A nanobody against a bacterial ribbon-helix-helix domain-containing protein

The surface that this nanobody covered on its target, a bacterial ribbon-helix-helix domain-containing protein, was built mostly from helices, with a short stretch of loop. It mixed leucines, valines and aromatic rings with threonines and charged side chains. All structures and binding outcomes here were predicted by computer, and none was measured in a laboratory.

The target sequence was: MCEIYSSTPPAEYEQITRSVRINGVVSSIRLERRFWNILDELAAAEKTSTGKFISTLHNEAYILHGEISNFASLLRVVCTTYLVNR

The starting nanobody was: ELQLVESGGGLVQAGGSLTVSCAASGRTFGFGHMGWSRQAPGKERELVAVIIAGVFTMYADTVKGRFTISRDNAKNTLYLQMNSLKPEDTAMYYCAAGDLARDNLQYWGQGTQVTVSG

Structure prediction before any mutation:
């Protein structure tokens, strides 16, 4: 018999959804656990919260482009850029 | 008190290149949120480029592929390298900075004029 669980993530690619307040509106963002860990590290290095960092990034992207077509993808690119340059 | 001073503006022919600089003083240079905006005559100021957490860059579609923002922490200086300049790039260019713990760019320079002829 096979049991199916929502496993504790031994693998860093488990997708985790976190709620983030952006411009007073709560948004759900789904990213792999590894990327959430990197965002938390980046925000700490910049002496801000992960939610505030994400909100600032969202607002700047929106100001520059008028819309954001794949914010999760943008966040992943931010994470890899941070890792390469830390 | 933080001061941002732009320099390097001038007159350049269409198709040419120019780098503008922004020197930061009066506070430890380490803002995680800096950028360049521009204002052409009769137009509203528009954000052109940002650098976030000192490393991640984003650009307005109108300048993407032609402009490069960068930061030199040793010189406390932000740069905007502008290539393939067009007459519509003519504007006053403003440096801006902000703390990532706050929501927006709060500090602005006085601007440096870039004029693209031809």
């Amino acid at each position: 018999m096979c049991e199916i669980y929502s496993s504790t993530p031994p693998a860093e690619y488990e997708q985790i959804t976190r709620s983030v307040r952006i411009n007073g509106v709560v948004s759900s963002i789904r990213l792999e656990r590894r990327f959430w860990n990197i965002l938390d590290e980046l925000a700490a290095a910049e002496k801000t919260s992960t939610g505030k960092f994400i909100s600032t990034l969202h607002n700047e992207a929106y100001i520059l482009h008028g819309e954001i077509s794949n914010f999760a993808s943008l966040l992943r690119v931010v994470c890899t850029t941070y890792l390469v340059n830390r | 008190e933080l001061q941002l001073v732009e320099s390097g503006g001038g007159l350049v022919q269409a198709g040419g290149s120019l780098t503008v600089s922004c020197a930061a003083s009066g506070r430890t240079f380490g803002f995680g949120h800096m950028g360049w905006s521009r204002q052409a005559p009769g137009k509203e100021r528009e954000l052109v480029a940002v650098i976030i957490a000192g490393v991640f860059t984003m650009y307005a579609d109108t300048v993407k592929g032609r402009f490069t923002i960068s930061r030199d922490n040793a010189k406390n200086t932000l740069y905007l390298q502008m290539n393939s300049l067009k007459p519509e790039d003519t504007a006053m260019y403003y440096c801006a900075a902000g703390d990532l713990a706050r929501d927006n760019l709060q500090y602005w320079g006085q601007g440096t004029q870039v004029t693209v002829s031809g």

Residues were numbered sequentially along each chain, without an antibody scheme. At the start, the binder's CDR2 loop laid Ile52, Phe56 and Met58 around target Leu57. Binder His33, in CDR1, hydrogen-bonded to target Glu60, and binder Leu100, in CDR3, rested against target Glu46, Phe53 and Thr56. Each round made swaps in the parent sequence, meaning the best binder so far, and was compared with it.

Round 1 changed alanine 53 to glycine, phenylalanine 56 to leucine and tyrosine 59 to phenylalanine, all in CDR2. The result was far inferior by the score and was dropped. No reliable complex emerged. Binder Phe56 had lain among target Leu57, Leu74, Val77, Val78 and Thr81, and leucine may have filled that patch poorly, though the swaps could not be judged separately.

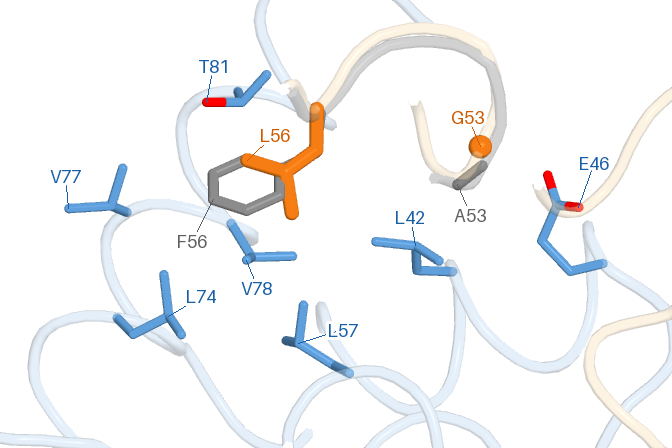
Phenylalanine 56 to leucine and alanine 53 to glycine, with old side chains gray, new ones orange, and target residues, including Glu46, Leu57 and Val78, blue. Dashes in these pictures mark polar contacts in a single prediction; only those that persist from model to model count as bonds in the text.

Round 2 changed valine 55 to phenylalanine in CDR2, which was predicted to be advantageous. Valine had touched target Thr81 and Asn85. The ring kept Thr81, left Asn85 and reached target Leu42, Val78 and Tyr82, probably burying hydrophobic surface beyond valine's reach. This became the parent sequence.

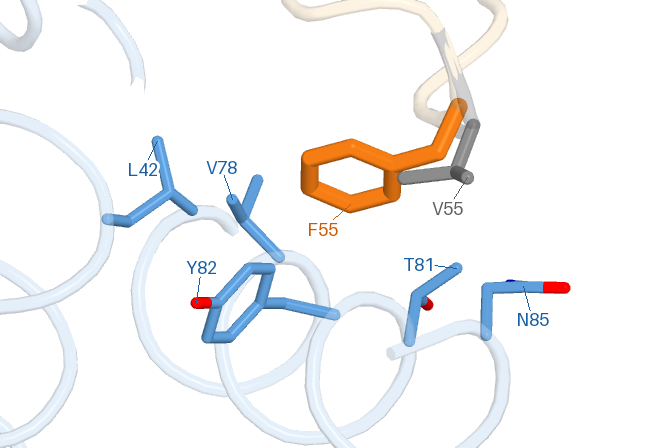
Valine 55 to phenylalanine, beside target Leu42, Val78, Thr81, Tyr82 and Asn85.

Round 3 combined phenylalanine 55 to isoleucine, tyrosine 59 to arginine and aspartate 103 to tyrosine. It was inferior by the score and was set aside. Binder Tyr103, in CDR3, settled against target Lys52 and Ser55, while binder Arg59 stayed peripheral. The isoleucine, however, lost target Leu42 and Val78, a plausible source of the decline.

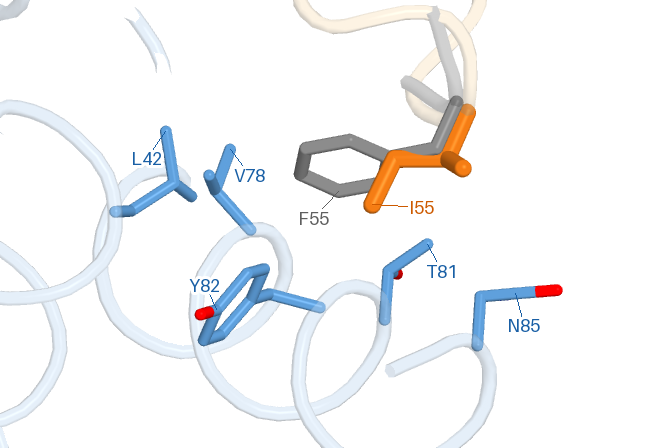
Phenylalanine 55 to isoleucine, beside target Leu42, Val78, Thr81 and Tyr82.

Round 4 paired methionine 58 to asparagine with leucine 100 to valine. These swaps were predicted to be severely damaging and were discarded. The methionine had covered target Leu57, Glu60 and Ala61, and the leucine had met target Phe53. Shorter side chains may have sacrificed that packing, but the new binder could not be placed with confidence.

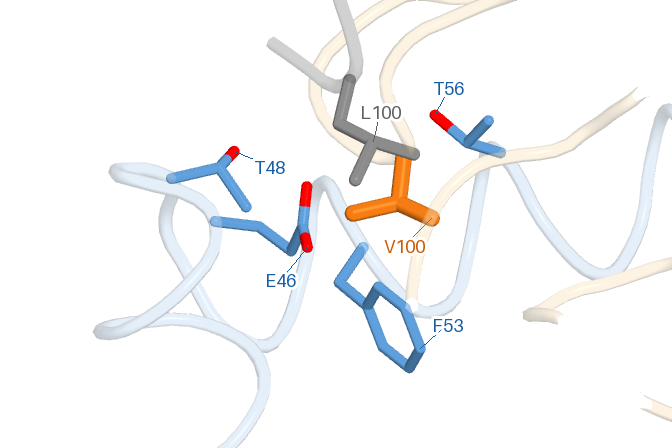
Leucine 100 to valine, near target Glu46, Thr48, Phe53 and Thr56.

Round 5 changed isoleucine 52 to proline, alanine 53 to histidine and phenylalanine 55 to serine. The parent sequence remained far superior by the score. The variant had no dependable binding geometry. Serine removed the aromatic ring, and proline may have distorted CDR2 where the isoleucine had met target Phe53, Leu57 and Glu60.

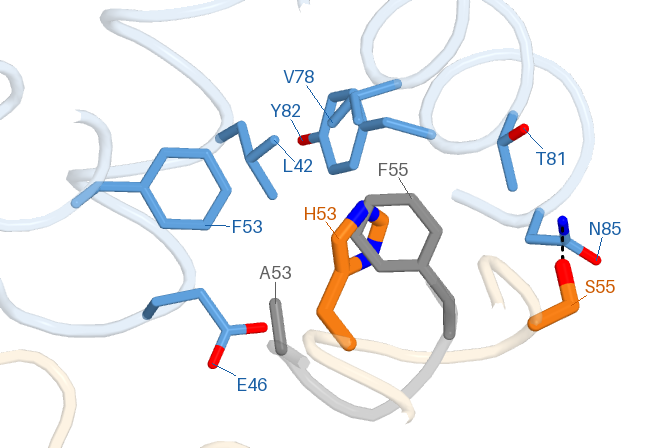
Phenylalanine 55 to serine and alanine 53 to histidine, near target Leu42, Glu46 and Tyr82.

Round 6 tried alanine 53 to tyrosine with tyrosine 59 to phenylalanine, a pair predicted to be strongly damaging and not kept. The alanine had leaned on target Glu46, and its replacement added target Leu42, Ala45 and Tyr82. Binder position 59 remained marginal, and binder Val50 lost target Glu60. These contacts did not explain so large a decline.

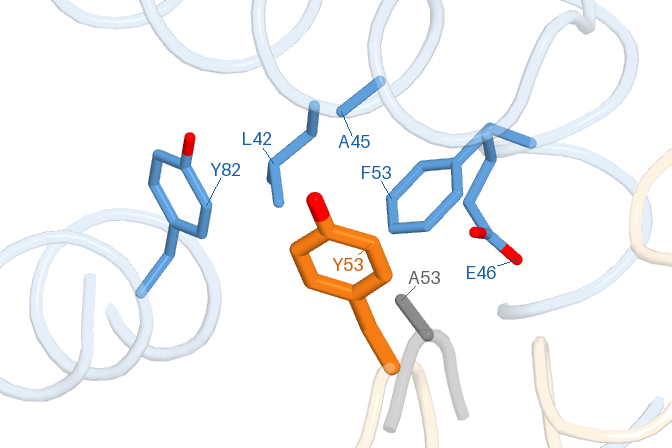
Alanine 53 to tyrosine, among target Leu42, Ala45, Glu46 and Tyr82.

Round 7 changed aspartate 103 to glycine. It was predicted to be tolerated, with no gain, so the parent sequence stayed. The aspartate had only grazed the target around Lys52 and Thr56, which probably made it dispensable.

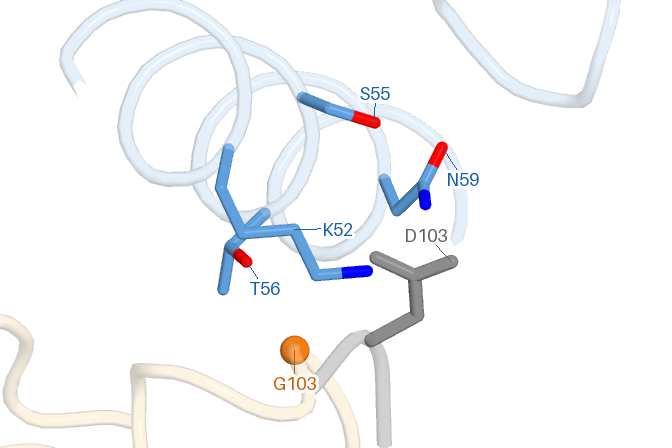
Aspartate 103 to glycine, near target Lys52, Ser55, Thr56 and Asn59.

Round 8, alanine 101 to lysine in CDR3, came out about level by the score and was not adopted. Both side chains merely brushed target Thr48 and Lys52, so the added charge apparently had little to act on.

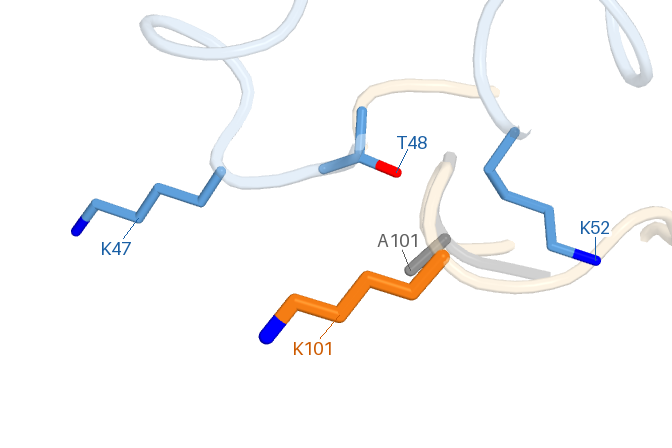
Alanine 101 to lysine, near target Lys47, Thr48 and Lys52.

Round 9 joined glycine 32 to histidine, in CDR1, with aspartate 103 to glycine. The pair was superior by the score, and both entered the parent sequence. Binder Gly32 had scarcely reached target Glu46, whereas histidine lay against it and formed a hydrogen bond. Since the swap at 103 had been neutral alone, the histidine probably supplied the gain.

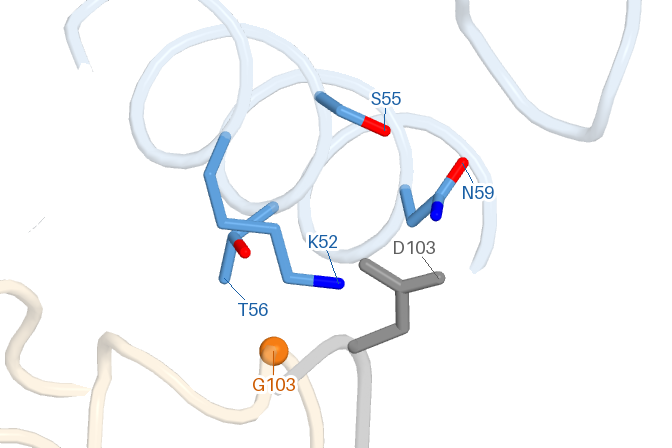
Aspartate 103 to glycine, with target Lys52, Ser55, Thr56 and Asn59.

Round 10 changed phenylalanine 29 to tyrosine in CDR1. The swap was predicted to be neutral, and the parent sequence stood. Neither ring made lasting contact with the target.

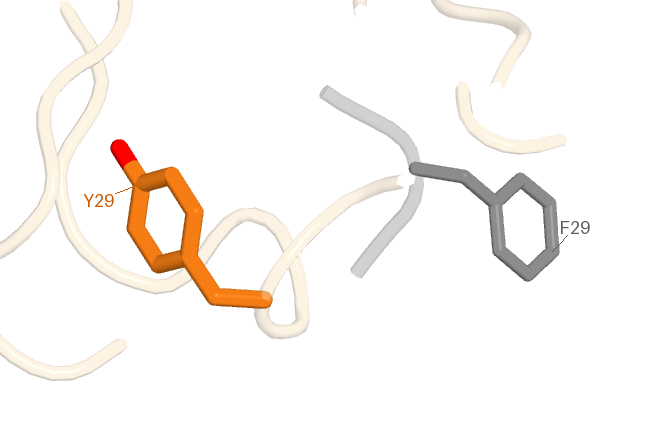
Phenylalanine 29 to tyrosine, with the old binder overlaid on the new pose and no target residue close enough to draw.

Round 11 combined phenylalanine 29 to tyrosine, histidine 33 to threonine and glutamine 106 to glutamate. Predicted to be damaging, the set was dropped. Binder positions 29 and 106 had no steady hold on the target. The likelier cost lay at 33, where threonine gave up histidine's packing against target Thr56 and Glu60 and its hydrogen bond to that glutamate.

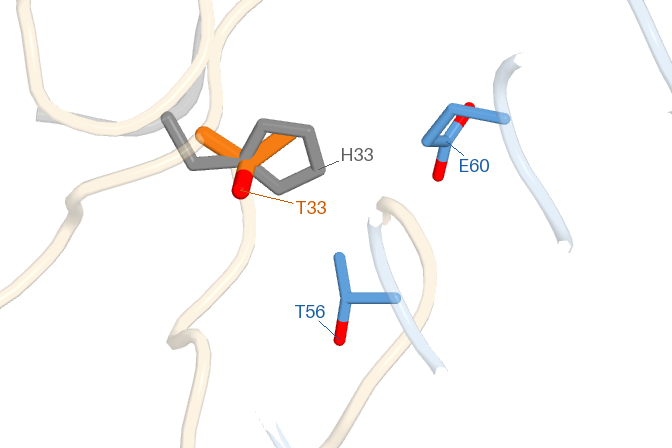
Histidine 33 to threonine, beside target Thr56 and Glu60.

Round 12 paired phenylalanine 29 to tyrosine with glycine 98 to lysine in CDR3. It roughly tied by the score and was not carried forward. The lysine formed a salt bridge with target Glu60, where glycine had offered nothing. Perhaps this added little because binder His33 already engaged the same carboxylate.

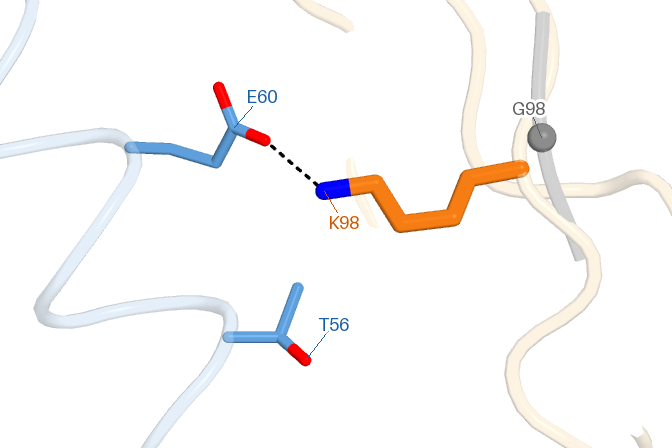
Glycine 98 to lysine, beside target Thr56 and Glu60.

Round 13 changed histidine 33 to tyrosine, phenylalanine 56 to tyrosine and alanine 101 to isoleucine. This variant was far inferior by the score and was rejected. Without a trustworthy complex the cause stayed uncertain, but a hydroxyl at binder position 56 may have been costly to bury among the target's leucines and valines.

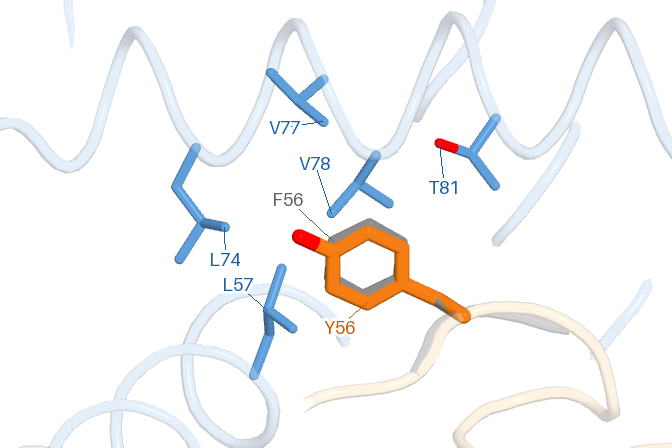
Phenylalanine 56 to tyrosine, among target Leu57, Leu74, Val77, Val78 and Thr81.

Round 14 brought histidine 32 to glycine, phenylalanine 55 to isoleucine and glutamine 106 to glutamate. Together they were predicted to be damaging, and none was kept. The hydrogen bond to target Glu46 disappeared, and isoleucine again missed target Leu42 and Val78. Either loss could have contributed.

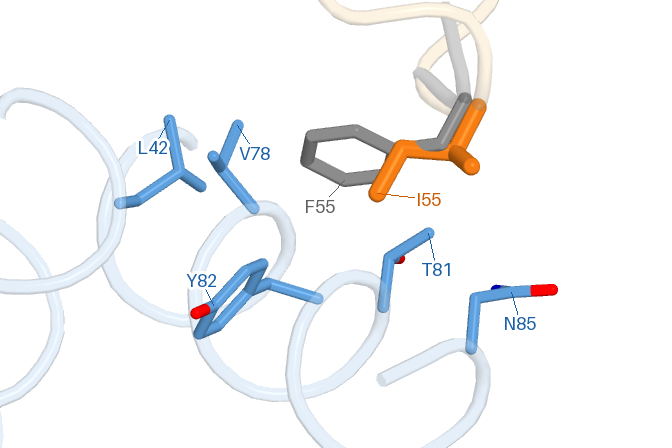
Phenylalanine 55 to isoleucine, with target Leu42, Val78, Tyr82 and Asn85.

Round 15 changed phenylalanine 55 to glutamine, phenylalanine 56 to asparagine and glycine 103 to isoleucine. By the score, it was far inferior to the parent sequence, which stayed. No convincing bound arrangement was found, plausibly because polar amides were poor substitutes for rings on a hydrophobic surface.

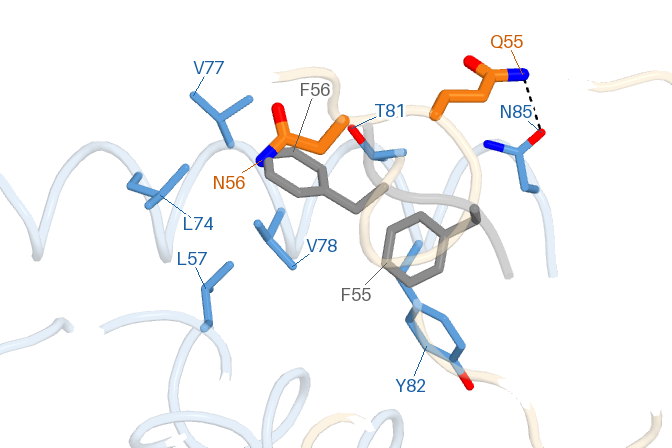
Phenylalanine 56 to asparagine and phenylalanine 55 to glutamine, near target Leu57, Val78, Thr81 and Tyr82.

Round 16 combined phenylalanine 29 to tyrosine, histidine 33 to threonine and glycine 98 to lysine. The combination was predicted to be advantageous and became the parent sequence. Binder Tyr29 and Thr33 made no steady target contact, while binder Lys98 formed its salt bridge with target Glu60. Only the threonine distinguished this design from round 12, so it helped in this setting, although it had been part of a losing set in round 11. A reasonable inference was that histidine and lysine competed for the glutamate, and that removing histidine paid off once lysine could take over.

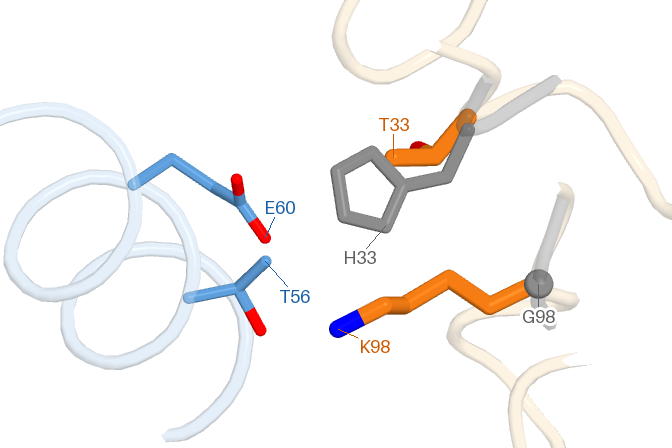
Histidine 33 to threonine and glycine 98 to lysine, beside target Thr56 and Glu60.

Round 17 changed phenylalanine 55 to valine, a swap predicted to be severely damaging and not retained. Valine fell back on target Thr81 and Asn85, abandoning Leu42, Val78 and Tyr82. Made alone, this reversal showed that the ring still mattered in the altered binder.

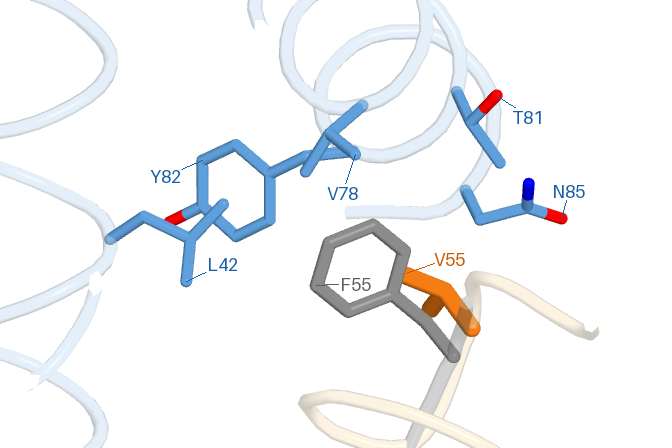
Phenylalanine 55 to valine, beside target Leu42, Val78, Thr81, Tyr82 and Asn85.

The best design came from round 16. It was far superior to the start by the score, with a confidently predicted interface, and differed by carrying Tyr29, His32, Thr33, Phe55, Lys98 and Gly103.

Its sequence was: ELQLVESGGGLVQAGGSLTVSCAASGRTYGFHTMGWSRQAPGKERELVAVIIAGFFTMYADTVKGRFTISRDNAKNTLYLQMNSLKPEDTAMYYCAAKDLARGNLQYWGQGTQVTVSG

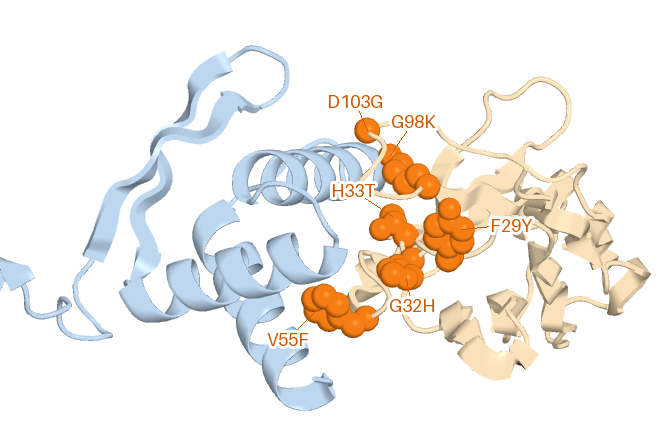
The whole final complex, with the target pale blue, the binder pale orange and side chains that differ from the start as orange spheres.

The predictions favored a hydrophobic CDR2 supported by polar partners for the target's glutamates. The clearest preference was phenylalanine at binder position 55, reaching target Leu42, Val78 and Tyr82. Binder Ile52, Phe56, Met58 and Leu100 supplied further nonpolar packing, though they were only ever changed alongside other residues. Target Glu46 was best served by a hydrogen-bonding histidine at binder position 32, and target Glu60 by lysine at binder position 98 with the smaller threonine at 33. The predictions argued against shrinking the ring at 55 and, less directly, against smaller or more polar residues in the other packing positions or a bulky residue at binder position 53. Extra contacts alone did not guarantee a better prediction.